Q: The target is a DUF6950 domain-containing protein from Alteromonadales: MRKINWATALTRLILDNMDRPFEWGKFDCCLFAADAVQLITGQDYAAPFRGTYTTQLGAARSLKRYGAGTIQATLNAQLGPPHEVGYLSDGDLCLVETDQGDTAAIFQSNAIWTPGPTGLLPIHTPPKAVWRL

The starting minibinder is: MLSEEEKEELILKAELILVQIEKSKEIFEKYKKSKKSKKKPLKLNGFEGGPIQFISIRNEKDFKKFKKLLKKKAEKLLNQ

The predicted pose of the binder on its target:
Amino acid sequence: MRKINWATALTRLILDNMDRPFEWGKFDCCLFAADAVQLITGQDYAAPFRGTYTTQLGAARSLKRYGAGTIQATLNAQLGPPHEVGYLSDGDLCLVETDQGDTAAIFQSNAIWTPGPTGLLPIHTPPKAVWRL
Amino acid sequence: MLSEEEKEELILKAELILVQIEKSKEIFEKYKKSKKSKKKPLKLNGFEGGPIQFISIRNEKDFKKFKKLLKKKAEKLLNQ
């Protein structure tokens, strides 16, 4: 169930972090998306992973140790089966295949957002999976 | 009549669209400097409702069209 005023709070989260650079274990695609989900639903799917890694390899090991092995499998376990990918609604959690692998991101307003090297970036690749919260 | 909360939400969403334009310009400037720009167009997200859609951007003229479309979306939100 969604919290009251979740949409405004989500847009504020995105705007407040717009210039915050990617950092493994502190502000990466999974943690940003988890912060958004927590804001919308009150649930923190990333709780088992917080504080367990500081590198890309550490993130992968944490997914195997504390999750279901991959980002998609972990999201399926935490959020249930994905929704159809035909269209996006505000607050949708998206999984996007990028050059750097599967990336979690959040759709809000007119773009899918995820942390990049110098701040949040809009993703221009269609999602491979969508969870509607 | 929209509540104060509904008005704030629309203003913030419009602001996010304007920020999307700024971020997309950064992506376009990097694209112009890359070897990819000589081989295929840059595709940017330009949802029009319904299925997910992308706008192909090859040059400044295309980017100006993309920017104009997003500005119209932001204006539409503010005029509700």

A: Every structure and binding outcome here comes from prediction, not measurement.

Q: What does G46F do to the binder?

A: It ranks about level with the start, which remains the working design. Position 46, on the first strand, makes no lasting contact with the target as either glycine or phenylalanine.

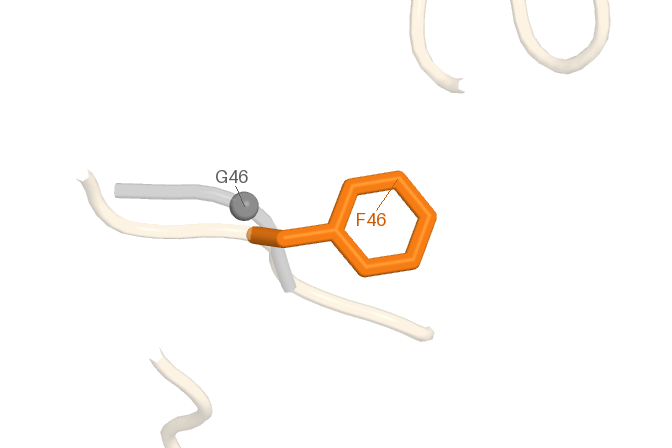
G46F, with the old side chain gray and the new one orange; target residues, blue in close-ups, are too distant to be drawn. The close-ups each come from a single predicted structure, whose polar contacts are dashed; the text counts only contacts that most of the models share.

Q: And L16I, on the first helix?

A: It is predicted to bind far worse and is dropped. Leucine nestles among the target's T11, I14, L15, Q108, S109 and W113. Isoleucine loses Q108 and S109, and the binder's K13 lets go of S109 too. Branching closer to the backbone probably fits this pocket poorly, despite the identical size.

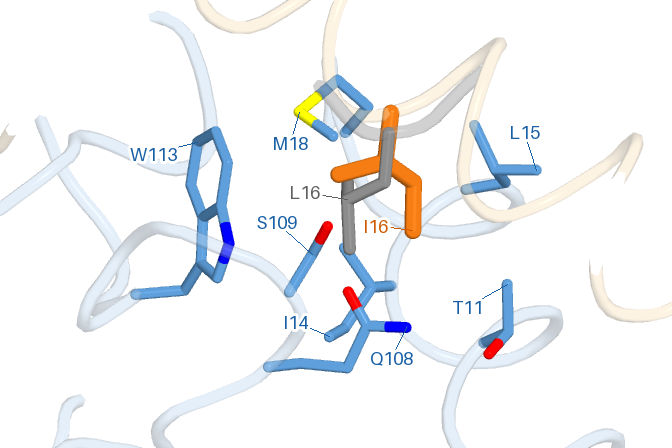
L16I amid the target's T11, I14, L15, Q108, S109 and W113.

Q: How does K13Y+I17Y+F54N fare?

A: It ranks lower and is set aside. K13 forms a salt bridge with the target's D90 and a backbone hydrogen bond to S109; tyrosine gives up both for contacts with A7, T8 and T11. Residue 17 shifts from the target's N110 to S109, while N54, on the second strand, largely leaves the H124 to P126 stretch that phenylalanine covers. Any of these could contribute.

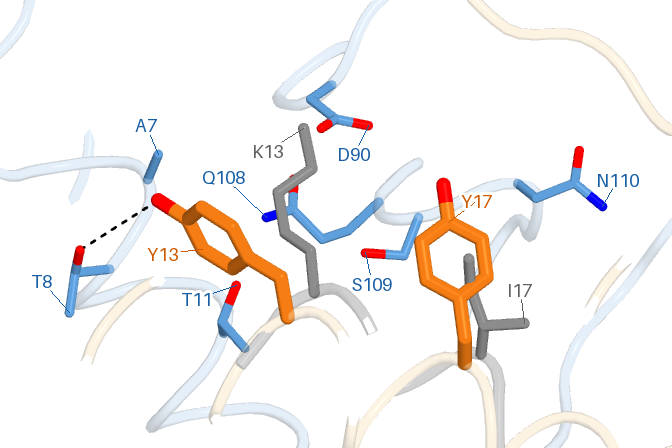
K13Y and I17Y near the target's A7, T8, T11, D90, S109 and N110.

Q: What about K13Y+L16D+F47S?

A: The predicted effect is strongly negative, so the start stays. No reliable bound arrangement emerges, leaving no new contacts to read. Putting a charge into L16's largely nonpolar pocket is a plausible cause, but the K13 salt bridge and the F47 ring are removed as well.

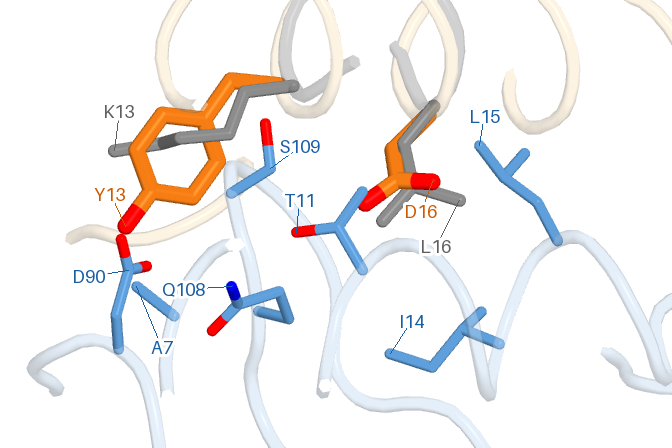
L16D and K13Y, laid onto the earlier design's pose, near the target's T11, I14, L15 and D90.

Q: What happens with N45L?

A: It is predicted to be harmless, with no real gain, and is not adopted. This first-strand residue keeps its backbone hydrogen bond to the target's H124, which needs no particular side chain, and leucine adds a contact with I112.

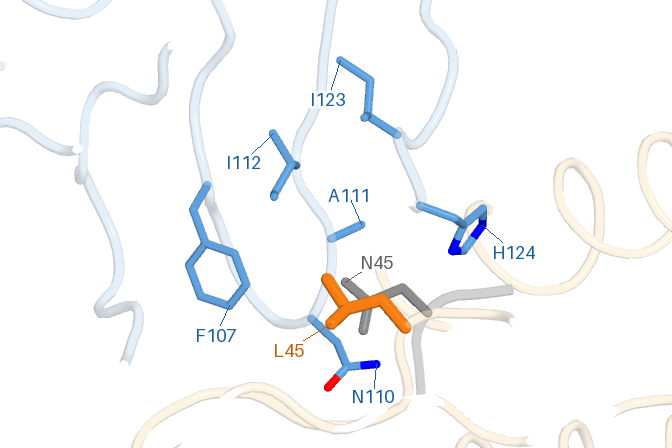
N45L beside the target's I112 and H124.

Q: And E5K+K23F+K73L?

A: This variant is predicted to be very damaging and is discarded. K23, on the first helix, hydrogen-bonds to the backbone of the target's M18 and L120. Phenylalanine reaches W113 and L121 but cannot donate those bonds, which may be the main cost. However, L73 on the third helix also draws back from the target's N110, and K5 settles against its N5, so the cause is not isolated.

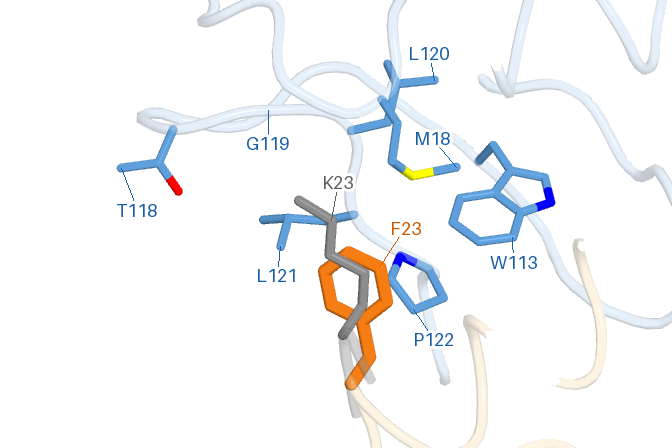
K23F among the target's M18, W113, L120, L121 and P122.

Q: Where does E5A+L12Y land?

A: Below the working design, which stands. On the first helix, L12 rests against the target's T11 and R12. Tyrosine adds T8, L15 and a hydrogen bond to R12, while A5 loses only glancing contacts. The contacts do not explain the lower rank.

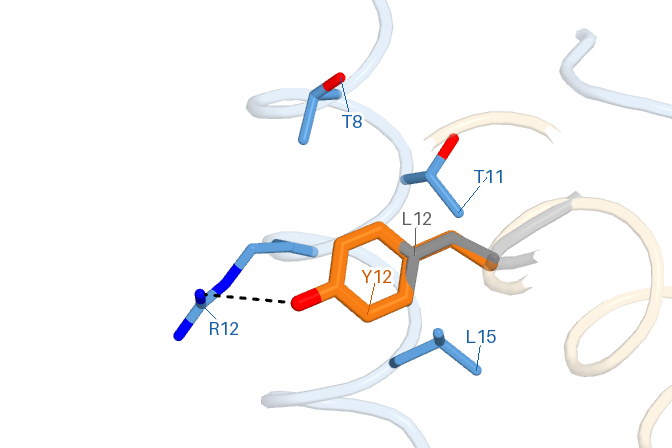
L12Y facing the target's T8, T11, R12 and L15.

Q: What comes of E5D+Q20N+F54T?

A: It is predicted to bind worse and is not kept. Q20, on the first helix, hydrogen-bonds to the target's N110 and lies against A111, W113 and P122; the shorter asparagine retains only W113. T54 loses the ring's hold on the target's H124 to P126, and D5 remains peripheral. New hydrogen bonds from the binder's S24 and N45 to H124 apparently do not compensate.

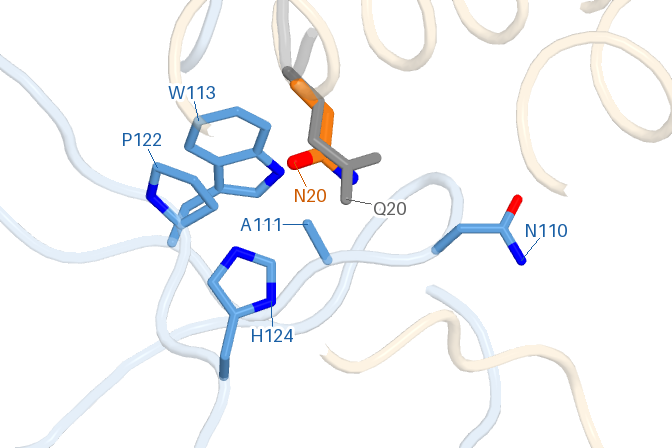
Q20N near the target's N110, A111, W113, P122 and H124.

Q: How about L12T+K43N+F47L?

A: It ranks much lower and is dropped. The smaller T12 keeps the target's T11 but loses R12. On the first strand, L47 gives up faint contacts with the target's F107 and N110, residue 43 still only grazes H124, and N45 loses its backbone bond to H124. Both the helix and the strand seem to loosen.

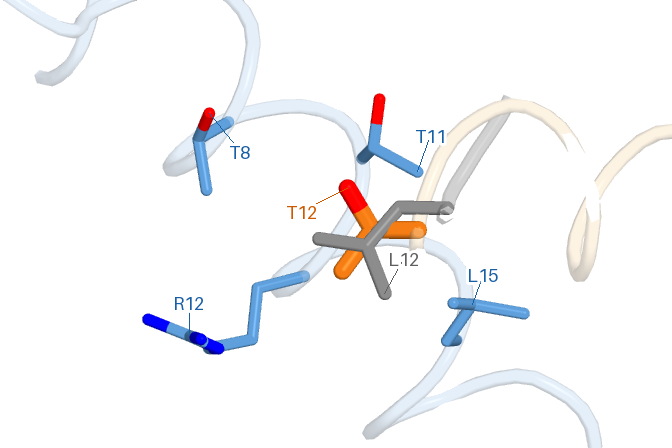
L12T facing the target's T8, T11, R12 and L15.

Q: And L12I+L44I+K73F?

A: The prediction is that it binds far worse, so the start remains. I12 still meets the target's T11 and R12 and adds T8, I44 stays against H124, and F73 leaves N110. The backbone bonds from the binder's K13 to S109 and N45 to H124 both vanish. The isoleucines may subtly shift the helix and strand, though neither is tested alone.

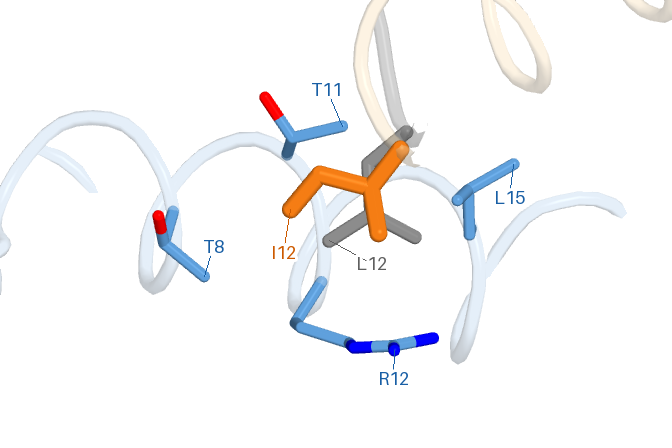
L12I beside the target's T8, T11, R12 and L15.

Q: What does K13R do?

A: It is predicted to be harmful and is set aside. Arginine preserves the salt bridge to the target's D90 but loses S109, including the backbone hydrogen bond, and the binder's L16 slips off Q108. Positive charge alone seems insufficient: the smaller tip of lysine probably lets it serve both partners.

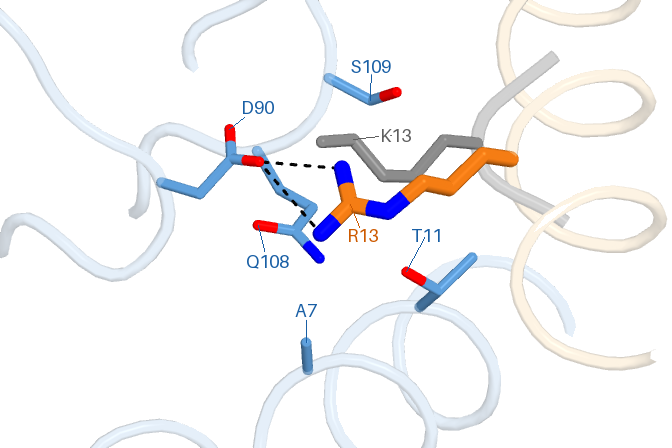
K13R near the target's D90, Q108 and S109.

Q: What about G46F+P51K?

A: The pair is predicted to bind better and becomes the working design. On the second strand, P51 only brushes the target's G86, whereas lysine lies against Y87, as its long carbon stem suits an aromatic face. F46 just skims the target's N110, and the binder's I52 and F54 lose some contacts. Since G46F alone makes little difference, the gain probably comes from P51K or from the combination.

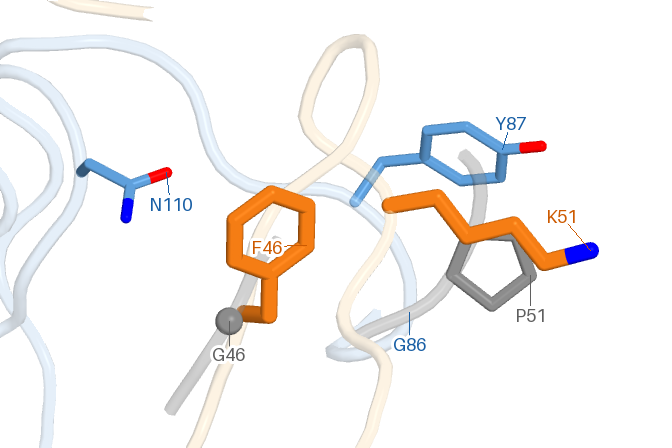
P51K and G46F with the target's G86, Y87 and N110.

Q: And N45L on this background?

A: Here it is predicted to be advantageous, and it joins the working design. Asparagine now touches the target's H124 and hydrogen-bonds to the backbone of I123. Leucine trades that bond for a backbone bond to H124 and extends over T125 and P126, plausibly covering more nonpolar surface. The same mutation is neutral in the starting design, so its value depends on context.

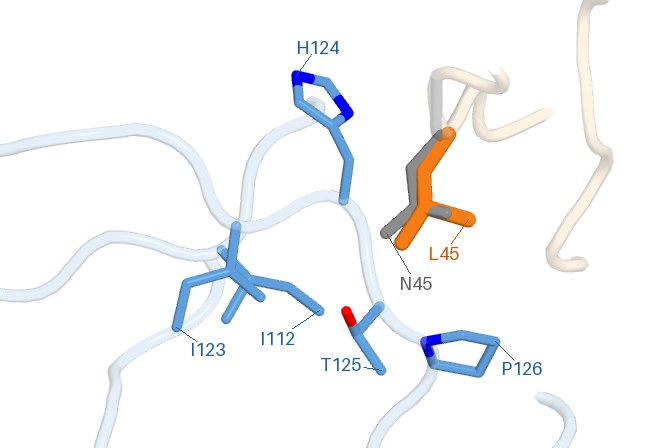
N45L along the target's I123, H124, T125 and P126.

Q: How does I17Q+I52L compare?

A: Its predicted effect is negative, and it is not carried forward. Q17 turns a simple contact with the target's S109 into a hydrogen bond, while L52 moves from P127 to P126 and pairs its backbone with that of G86. But the binder's Q20 and F47 each lose a hydrogen bond to N110, which may outweigh those gains.

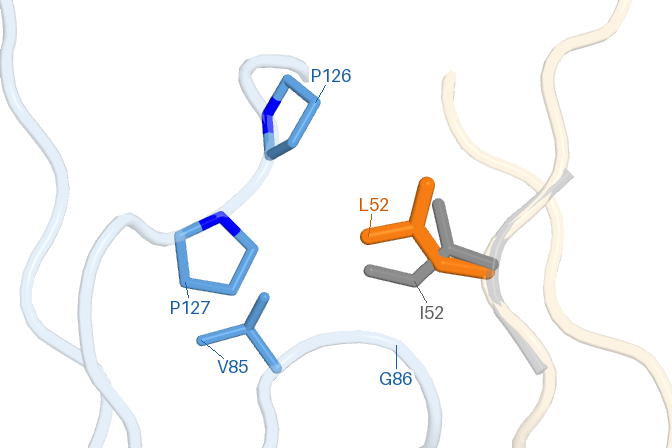
I52L near the target's V85, G86, P126 and P127.

Q: What about R58W?

A: It is predicted to be tolerated, without benefit, so arginine stays. Neither side chain at this loop position engages the target.

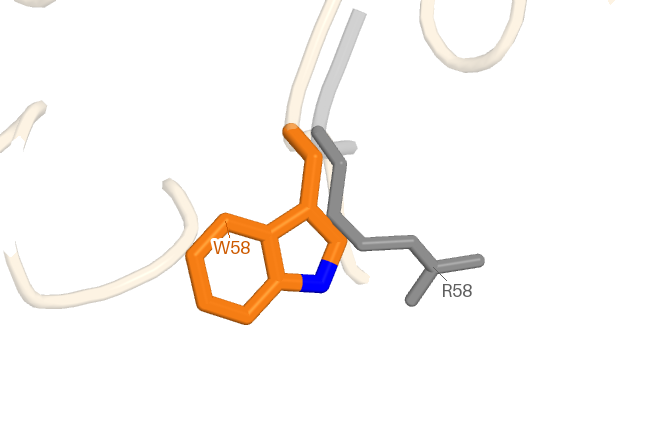
R58W, with no target residue close enough to be drawn.

Q: And E8D+E15D+L16F?

A: It ranks far below the working design and is discarded. Both aspartates, shorter than the glutamates they replace, fall out of contact: position 8 loses the target's T8 and a salt bridge with R12, and position 15 loses the target's L15. F16 reaches M18 but leaves S109 and W113, perhaps because the ring is too bulky for the pocket. Their shares cannot be separated.

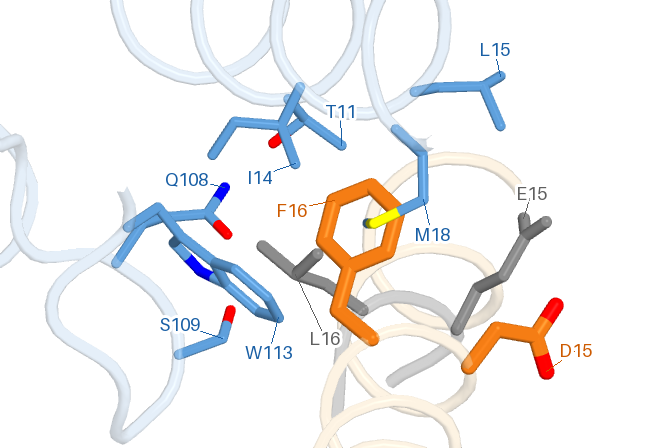
L16F and E15D near the target's T11, I14, L15, M18, S109 and W113.

Q: What is the outcome for V19A+Q20N+F66Y?

A: It is predicted to be helpful, and all three mutations enter the working design. A19 still touches the target's M18. N20 keeps A111, W113 and the bond to N110's backbone, though it loses glutamine's other bond to N110. Y66, on the third helix, only grazes H124, while the binder's S24 gains a hydrogen bond to H124 and L70 meets N110. Smaller side chains may let the first helix settle closer, but Q20N also appears in a lower-ranking variant, and no single mutation can take the credit.

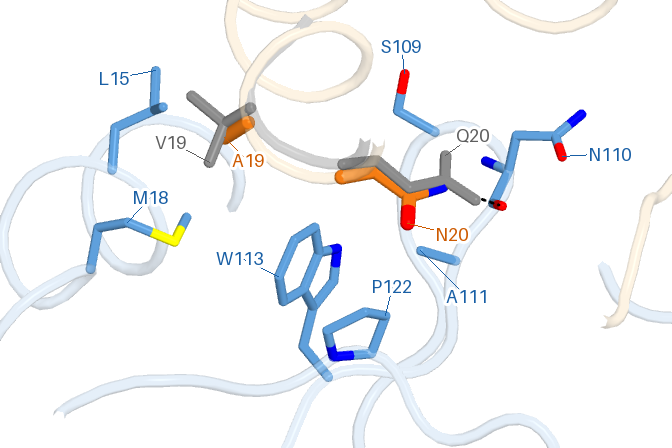
Q20N and V19A near the target's M18, N110, A111 and W113.

Q: How does F47M fare?

A: The predicted effect is neutral, and phenylalanine stays. F47 now sits against the target's L88, F107, N110 and I112, with a backbone bond to N110. Methionine loses I112 and that bond, but the binder's L45 takes up I112. A flexible nonpolar side chain seems able to stand in for the ring.

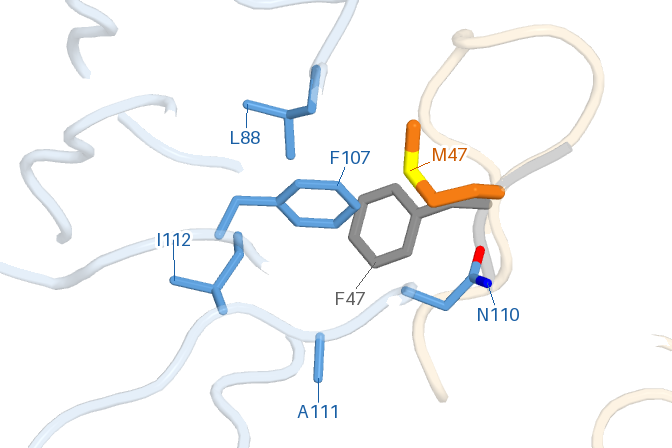
F47M against the target's L88, F107, N110 and I112.

Q: And I17L?

A: It ranks about the same and is not adopted. Isoleucine only brushes the target's S109, and leucine is similarly marginal beside S109 and N110, so the change in shape probably matters little.

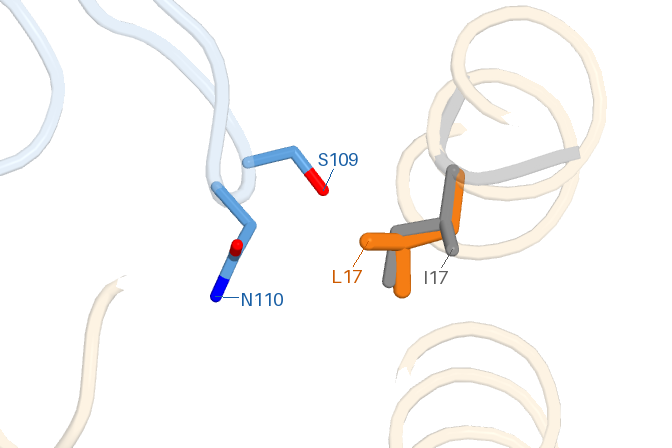
I17L near the target's S109 and N110.

Q: Which design comes out best?

A: The one carrying V19A+Q20N+N45L+G46F+P51K+F66Y. It is predicted to bind far better than the start, with a confidently modelled interface: MLSEEEKEELILKAELILANIEKSKEIFEKYKKSKKSKKKPLKLLFFEGGKIQFISIRNEKDFKKYKKLLKKKAEKLLNQ

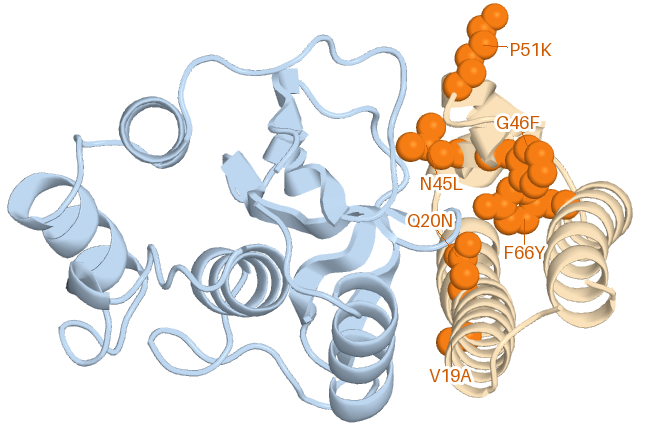
The final complex, target pale blue and binder pale orange, with side chains that differ from the start as orange spheres.

Q: What does this target want from a binder?

A: The predictions favor a closely fitted first helix with strands alongside it. Single mutations argue most clearly for leucine at binder position 16, in the pocket around the target's I14, L15 and W113, and lysine at 13, serving both D90 and S109. Combined variants suggest keeping L12 against the target's T11 and R12, E8 long enough to reach R12, and K23 bonding to the backbone of M18 and L120. Position 20 suits an amide that can bond to the target's N110.

On the strands, the predictions favor L45 over the target's H124 to P126 in the later background, phenylalanine or methionine at 47 against L88 and F107, and probably K51 along Y87. They disfavor I16 and R13, and, less certainly, charge or bulk at 16, replacing L12 or K23, and small polar residues at 54. Added contacts are no guarantee of better predicted binding, especially when existing backbone hydrogen bonds are lost.